# A nanobody at an acidic strand of RodA

An aspartate sits at the end of a short strand, just beyond a pair of glutamates, in the rod shape-determining protein RodA from Neisseriaceae. This acidic stretch and its neighboring loops and helices form the site for a 125-residue nanobody. All structures and binding effects described here are computed predictions, not experimental measurements.

Target sequence, possibly a single domain of the protein: MQIDEIRDKQGLWIEEIDTGVIMVNGQQYIRPVCITTTEVLPLDKNAAEELTIEDFTQAMQEQPEVILIGTGSKHVFIHPRLTAQLAAKGIGVESMTTAAACRTFMVLRSEGRAVWAWLWPLTEEY

Starting binder: EVQLVESGGGLVQPGGSLRLSCAASGFTISDYHMSWVRQAPGKGLEWIGKIIPEGDTLYNPSLKSLVTISRDNSKNTLYLQMNSLRAEDTATYYCARRRYRIRIGPGETEYTEYWGQGTTVTVSS

Computed backbone of the complex, before any changes:
């Protein structure tokens, strides 16, 4: 049944995640992505630890209230130097597992907040 | 019934290459997420990668340069090509039909899996 426009009011919504896959607005993404208010942008970084300030140039221009970083199946801390640089620009940064980031993104989005998310897909760990 | 049968394992020299096969029956492999997973002696399971119905392949980043997953839909068979093999690649290799969906909104989280019995690869000089 077609309920997407009722669900999300015309915005970007994260529907599900699977090993290696993130589903946004009916499309599967098999690479790390940045989800802004209006766009899904692919990332060239294989791990969140590879992020540098240059990866956030657009965010510093558009000034979201908070950036979520979903680091995959396990939480990985982001280098404090990077978070300090973004905080100096007034942008909050929080890292967590990708599943937590997706859920937090959808909650903040439903509240009308300017939230962006950097998401690395889950990996299987057995 | 769903069945997966791996083959092609054996003894190989370091630096060598090997192609593993997984014959599937009871379902059409192109309709499902199909995975390769391995287990080295005394270790846990390690995900190698998968191919999704759309044909895209996804790999464990630590193995990406060493492996290639493909399928032949006419033979209902999944393949794992491994190159530049090292002693640490010694393991039992499994193909699996697996789906682990976490719903972010309303809906149920799903986990399904079917596994083969595995084929053993030994990399030894």
């Amino acid at each position: 049944m077609q309920i997407d426009e009722i669900r999300d009011k015309q915005g970007l919504w994260i529907e599900e995640i699977d090993t290696g896959v993130i589903m946004v607005n009916g499309q599967q993404y098999i690479r790390p992505v940045c989800i802004t208010t209006t766009e899904v942008l692919p990332l060239d970084k294989n791990a969140a630890e590879e992020l540098t300030i240059e990866d956030f140039t657009q965010a510093m221009q558009e000034q979201p209230e908070v950036i979520l970083i979903g680091t995959g199946s396990k939480h990985v801390f982001i280098h404090p130097r990077l978070t300090a640089q973004l905080a100096a620009k007034g942008i909050g940064v929080e890292s967590m597992t990708t599943a937590a980031a997706c859920r937090t993104f959808m909650v903040l989005r439903s509240e009308g907040r300017a939230v962006w998310a950097w998401l690395w897909p889950l990996t299987e760990e057995y | 019934e769903v069945q997966l049968v791996e083959s092609g394992g054996g003894l190989v020299q370091p630096g060598g290459s090997l192609r593993l096969s997984c014959a599937a029956s009871g379902f059409t492999i192109s309709d499902y997420h199909m995975s390769w997973v391995r287990q080295a002696p005394g270790k846990g399971l390690e995900w190698i990668g998968k191919i999704i119905p759309e044909g895209d392949t996804l790999y464990n980043p630590s193995l990406k340069s060493l492996v290639t997953i493909s399928r032949d839909n006419s033979k209902n068979t999944l393949y794992l090509q491994m190159n530049s093999l090292r002693a640490e690649d010694t393991a039992t290799y499994y193909c699996a039909r697996r789906r682990y969906r976490i719903r972010i909104g309303p809906g149920e989280t799903e986990y399904t899996e079917y596994w083969g019995q595995g084929t053993t690869v030994t990399v030894s000089s």

Numbering runs sequentially along each chain and follows no antibody scheme. At the start, the binder's CDR3 loop lies along target residues E15 to D18, CDR2 reaches target D18, T19, G20, Q28 and I30, and the framework touches target T19 and Y126. Each design is made from the best so far, the incumbent, and compared with it.

## 1. E54S

With E54S in CDR2, the modelled interaction gets much stronger. The glutamate hydrogen-bonds to target Q28, whereas serine only grazes it. Elsewhere, binder H33 meets target D18, binder V37 meets target Y126, and target T19 gains a hydrogen bond from binder K50 while losing contact with binder W47. Removing a negative charge near an acidic surface plausibly outweighs the lost bond. This design becomes the incumbent.

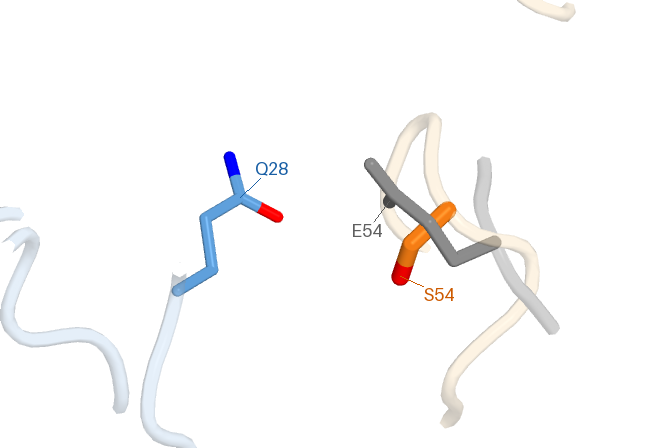
Binder substitution E54S beside target Q28, with the old side chain gray, the new one orange and the target blue. Each close-up shows one of several predicted models, with close polar atoms joined by dashes; only those that persist from model to model count as bonds in the text.

## 2. Y100R+G105L

The CDR3 pair Y100R+G105L is predicted to be helpful. Position 100 keeps its backbone hydrogen bond to target D18, and leucine rests against target M106, where glycine has no lasting contact. Binder R103 gives up its salt bridge to target E16. The added positive charge, the new hydrophobic contact or both may be responsible. Both substitutions are carried forward.

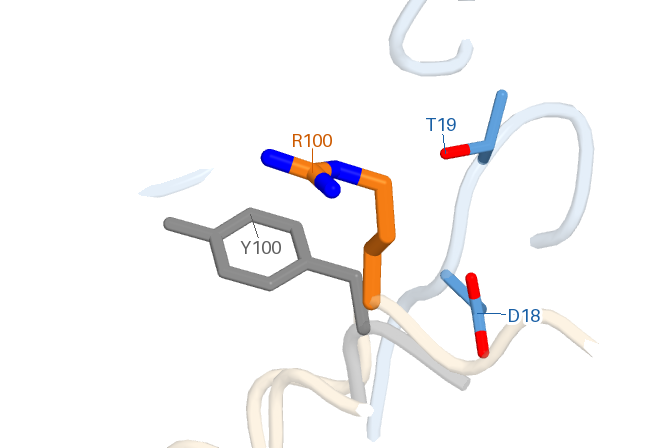
Y100R with target D18 and T19.

## 3. K50Q

K50Q in CDR2 makes the modelled interaction much weaker. Glutamine preserves the hydrogen bond to the backbone of target T19 but, being neutral, cannot form lysine's salt bridge with target D18. New CDR3 contacts with target E15 and E16 do not compensate, which suggests that this particular charge pair matters.

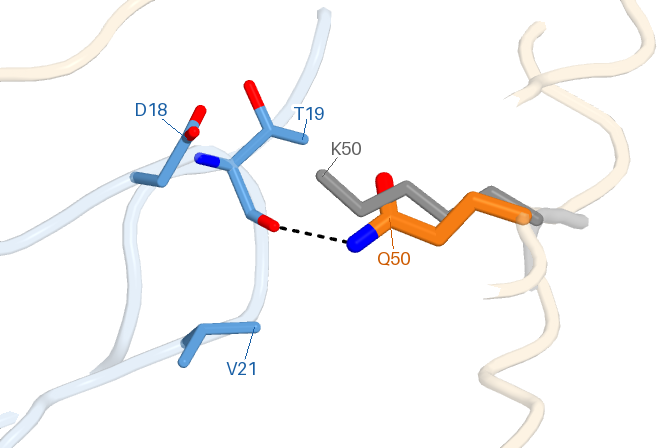
K50Q with target D18, T19 and V21.

## 4. R98Y+I104R

R98Y+I104R, both in CDR3, is predicted to be very harmful, and no reliable binding geometry emerges. In the incumbent, binder R98 forms a salt bridge with target E124 and both hydrogen-bonds to and lies against target Y126. Binder I104 nestles among target I14, E15, C102 and M106, a largely nonpolar patch that probably suits arginine poorly. Either substitution could cause the loss.

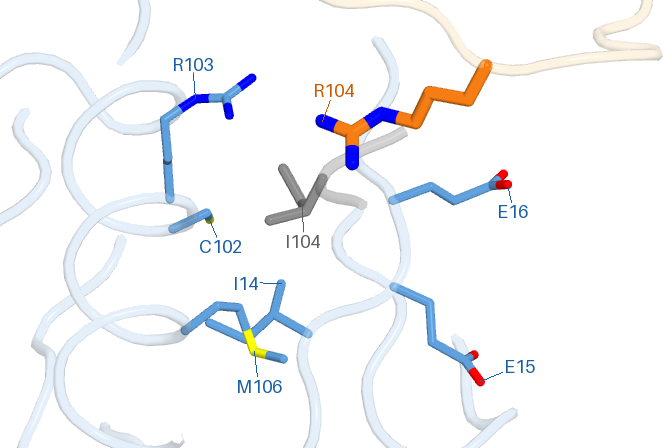
I104R, with the variant laid onto the earlier design's pose, among target I14, E15, E16, C102, R103 and M106.

## 5. H33L+L58Y

Combining CDR1 and CDR2 substitutions in H33L+L58Y greatly weakens the modelled interaction. Beforehand, binder H33 leans on target D18, and binder L58 covers target G20 and I30. Leucine offers an aspartate no polar partner, and tyrosine may crowd the target loops, but the variant's placement is too uncertain to confirm either idea.

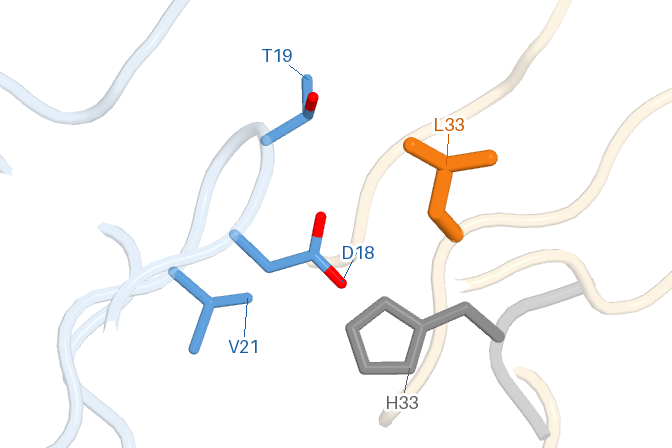
H33L with target D18, T19 and V21.

## 6. H33L

On its own, H33L is predicted to be very harmful. Leucine loses histidine's contact with target D18 and only brushes target T19 and V21. Binder I52 picks up target I30, but binder L45 and L58 release target Y126 and G20, respectively. H33L could therefore account for the result of design 5, leaving the effect of L58Y unknown.

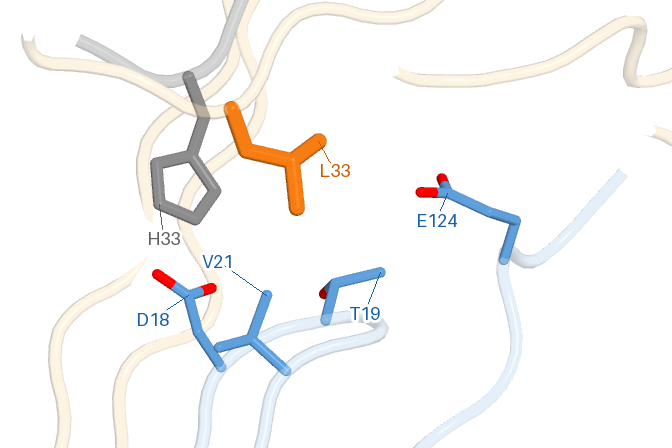
H33L with target D18, T19, V21 and E124.

## 7. S54L+R98Y

Under S54L+R98Y, the modelled interaction gets far weaker, and the binder cannot be placed with confidence. Binder S54 has only a glancing contact with target Q28 to lose, while binder R98 has its salt bridge to target E124. The missing charge is the likelier cause, although leucine's bulk may contribute.

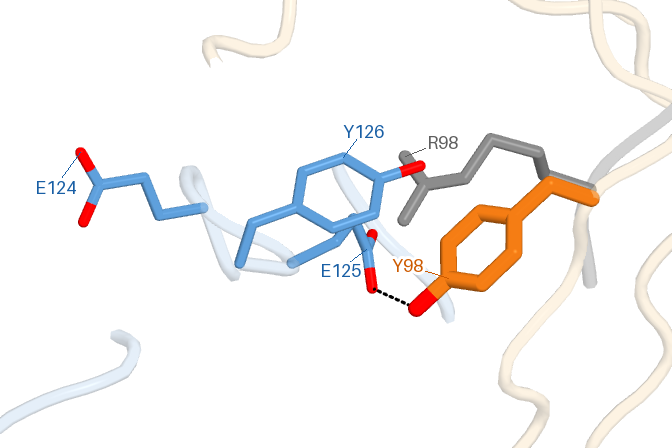
R98Y with target E124, E125 and Y126.

## 8. H33N+R99H

The prediction for H33N+R99H is severe harm, with no dependable structure to inspect. Both positions face target D18 in the incumbent: binder H33 touches it, and binder R99 in CDR3 forms salt bridges with it and with target E16. A shorter, mostly neutral histidine is unlikely to replace that arginine, but its effect cannot be separated from that of H33N.

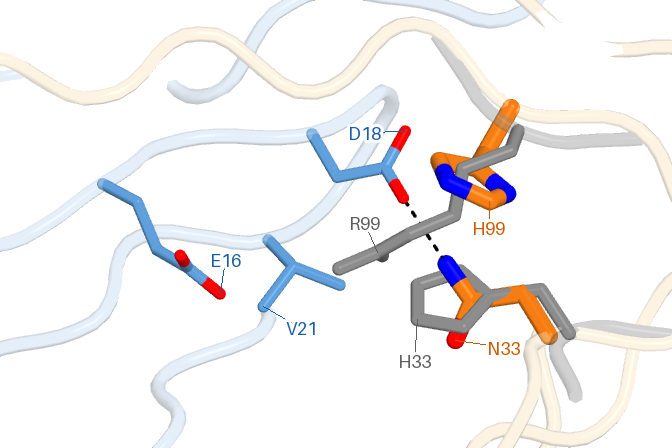
H33N+R99H with target E16, D18 and V21.

## 9. R98G+R101I

R98G+R101I in CDR3 leaves the modelled interaction much weaker. The substitutions remove the arginines that pair with target E124 and E16, respectively. The new geometry is unresolved, so reduced attraction to the acidic site is only a reasonable inference.

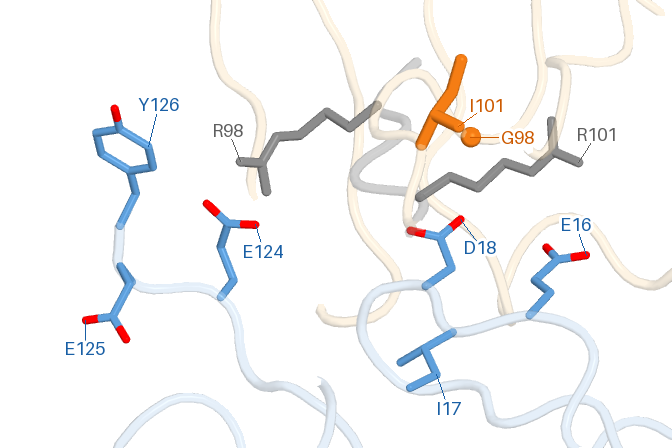
R98G+R101I with target E16, I17, D18, E124, E125 and Y126.

## 10. K50R

K50R is predicted to be strongly harmful. Like lysine, arginine pairs with target D18 and hydrogen-bonds to the backbone of target T19; it also presses against T19 and forms a salt bridge with target E124. These contacts do not explain the loss. Taken with K50Q, the result suggests that lysine's shape matters as well as its charge.

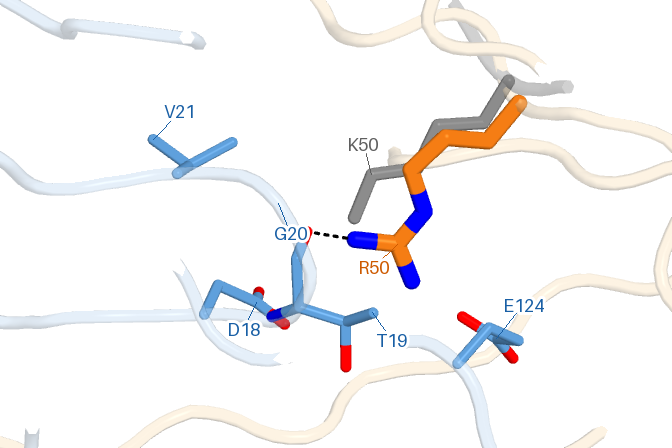
K50R with target D18, T19, G20, V21 and E124.

## 11. L58I+R100P

With L58I+R100P, the modelled interaction weakens sharply. Isoleucine keeps the contact with target G20 but loses target I30. Proline sits against target E16 and D18 without arginine's backbone hydrogen bond to D18. Although binder H33 gains hydrogen bonds to target D18 and Q28, the framework loses contacts with target E124 and Y126, hinting at a wider shift.

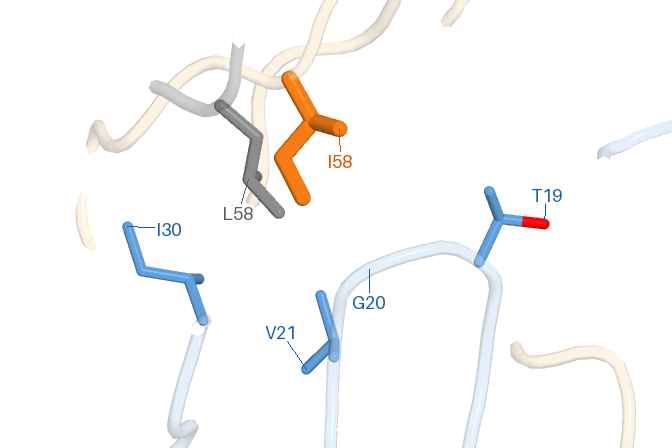
L58I with target T19, G20, V21 and I30.

## 12. R100P

R100P alone is predicted to do great harm. Proline touches target E16, but the backbone hydrogen bond to target D18 disappears, as do the salt bridges from binder R99 to target E16 and D18. Tyrosine and arginine both support that backbone bond, so proline's missing amide hydrogen and constrained ring are the probable cause.

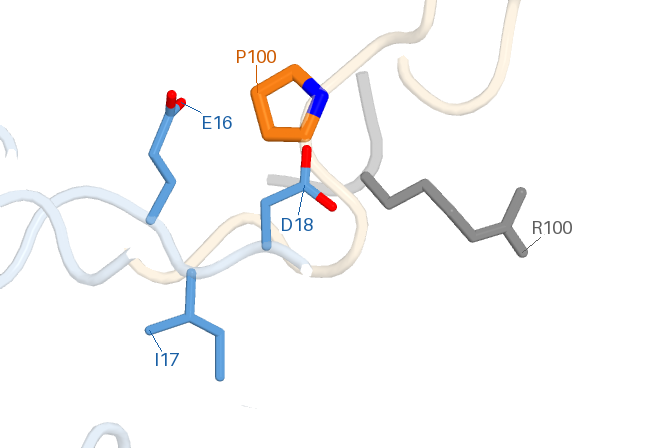
R100P, with the old binder laid onto the new pose, beside target E16, I17 and D18.

## 13. R98L

After R98L, the modelled interaction is much weaker. Leucine still lies against target Y126 but can neither hydrogen-bond to it nor pair with target E124. Binder framework residues V37 and W115 also lose touch with that tyrosine. Despite new CDR3 contacts at target E15 and E16, nonpolar contact alone seems insufficient at position 98.

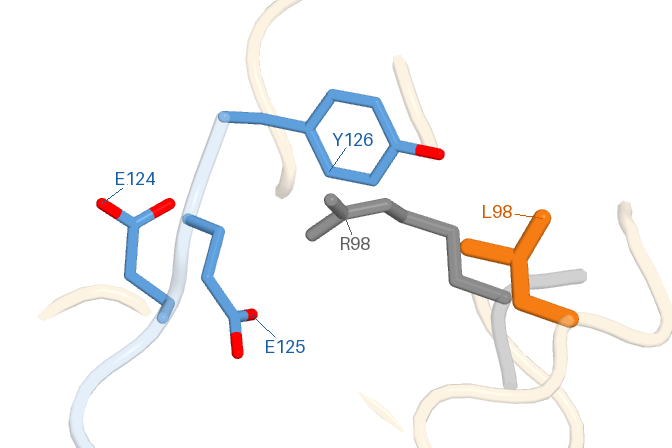
R98L with target E124, E125 and Y126.

## 14. K50R+G107D

Together, K50R+G107D are predicted to be very harmful. The new CDR3 aspartate forms a salt bridge with target R103, which glycine scarcely reaches. Binder R50 pairs with target E124 but lacks lysine's bonds to target D18 and the T19 backbone. Since K50R alone fares badly, the value of G107D remains open.

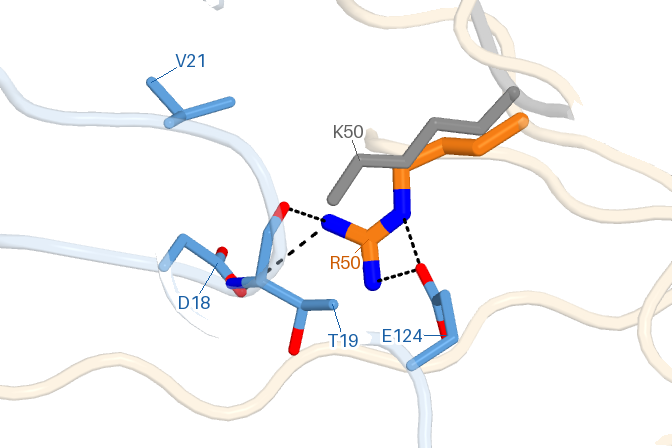
K50R with target D18, T19, V21 and E124.

## 15. H33K

H33K weakens the modelled interaction by a wide margin. Lysine turns histidine's simple contact with target D18 into a salt bridge and hydrogen-bonds to the backbone of target T19. However, binder K50 loses that same backbone bond and turns toward target G20, I30 and E124, while binder R98 loses its pairing with E124. The added charge appears to disrupt an existing network.

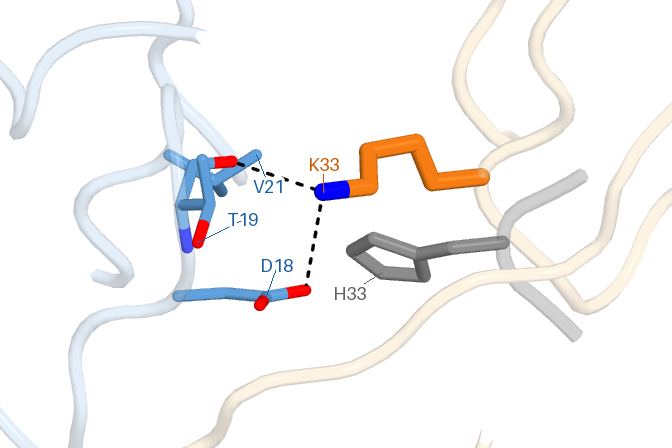
H33K with target D18, T19 and V21.

## 16. H33Y+P106T

H33Y+P106T is predicted to be helpful. Tyrosine retains the contact with target D18, extends to target V21 and hydrogen-bonds to target Q28; binder R101 also gains a backbone hydrogen bond to D18. Neither proline nor threonine at CDR3 position 106 steadily touches the target. The contacts point to tyrosine's ring and hydroxyl, but an effect of P106T on loop shape cannot be excluded. The pair enters the incumbent.

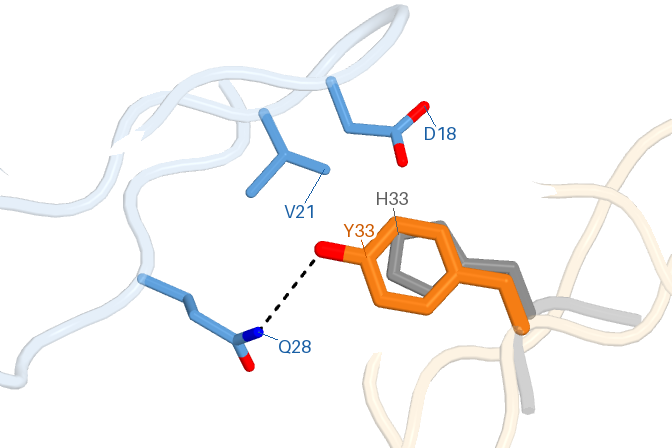
H33Y with target D18, V21 and Q28.

## 17. I52L

I52L in CDR2 is predicted to be harmless, with no clear gain. Isoleucine rests on target Q28, whereas leucine only skims target V21, Q28 and I30. The hydrogen bond to Q28 passes from binder Y33 to binder S54, perhaps an even exchange. The incumbent keeps I52.

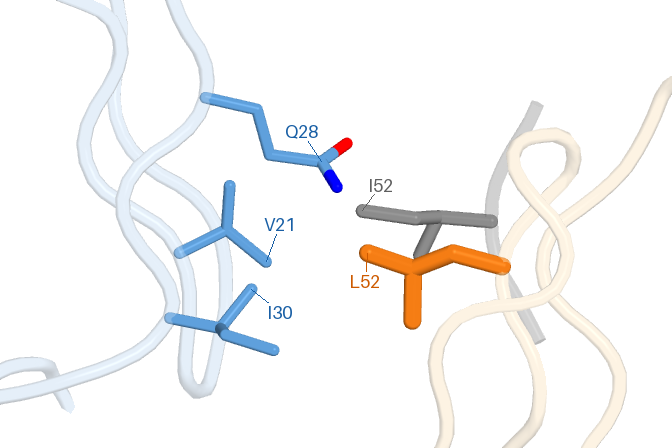
I52L with target V21, Q28 and I30.

## 18. R98Y

With R98Y alone, the modelled interaction gets much weaker. Tyrosine keeps the contact with target Y126 and hydrogen-bonds to it and to target E124, but the salt bridge is gone. Binder R101 also loses its backbone bond to target D18. Neutral hydrogen bonds apparently cannot replace the charge here, in line with the other substitutions at position 98.

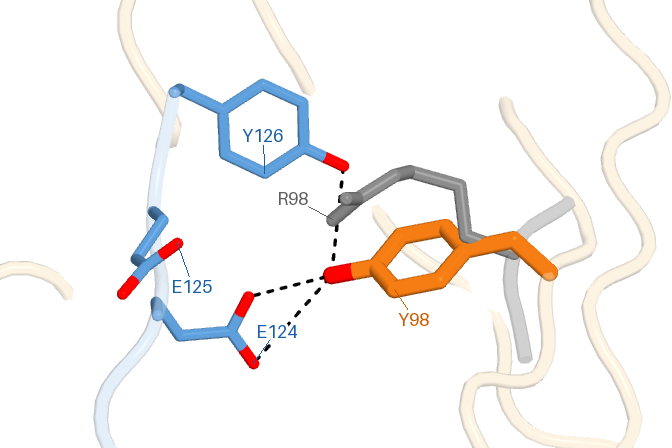
R98Y with target E124, E125 and Y126.

## What the target wants from a binder

The best overall is design 16, which carries H33Y+E54S+Y100R+G105L+P106T. Its modelled interaction is much stronger than that of the starting binder, and its interface is predicted with confidence.

Final binder: EVQLVESGGGLVQPGGSLRLSCAASGFTISDYYMSWVRQAPGKGLEWIGKIIPSGDTLYNPSLKSLVTISRDNSKNTLYLQMNSLRAEDTATYYCARRRRRIRILTGETEYTEYWGQGTTVTVSS

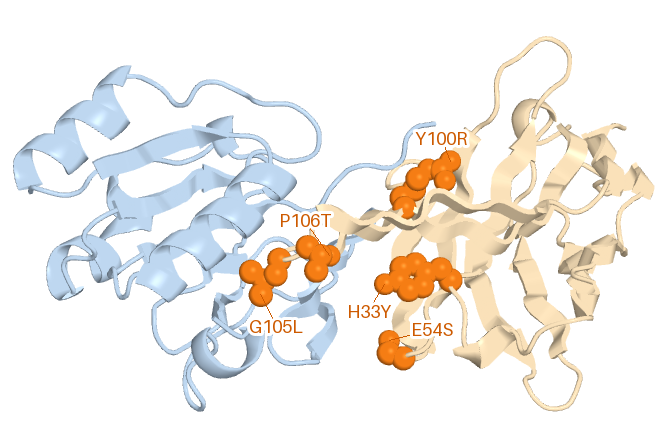
The whole final complex, with the target pale blue, the binder pale orange and the side chains that differ from the start as orange spheres.

The predictions favor precisely placed positive charges. The clearest cases are lysine at binder position 50, facing target D18, T19 and E124, and arginine at 98, facing target E124 and Y126. Binder R99 and R101 complement target E16 and D18, though they are tested only in paired substitutions. Around these charges, the preferred binder has a polar aromatic residue at 33 and a small, neutral one at 54.

The favored CDR3 also hydrogen-bonds to the target strand through its backbone at positions 100, 101, 102 and 104. Nonpolar contacts complete the modelled interface, although their separate contributions are untested: binder I104 and L105 gather at target M106, binder L58 covers target G20 and I30, and framework residues V37, L45, W47 and W115 surround target Y126.

The predictions argue against glutamate at binder position 54, proline at 100, leucine or lysine at 33, neutral residues at 98, and glutamine or even arginine at 50. On this acidic site they favor preserving the existing network of charge pairs and backbone bonds over simply adding salt bridges.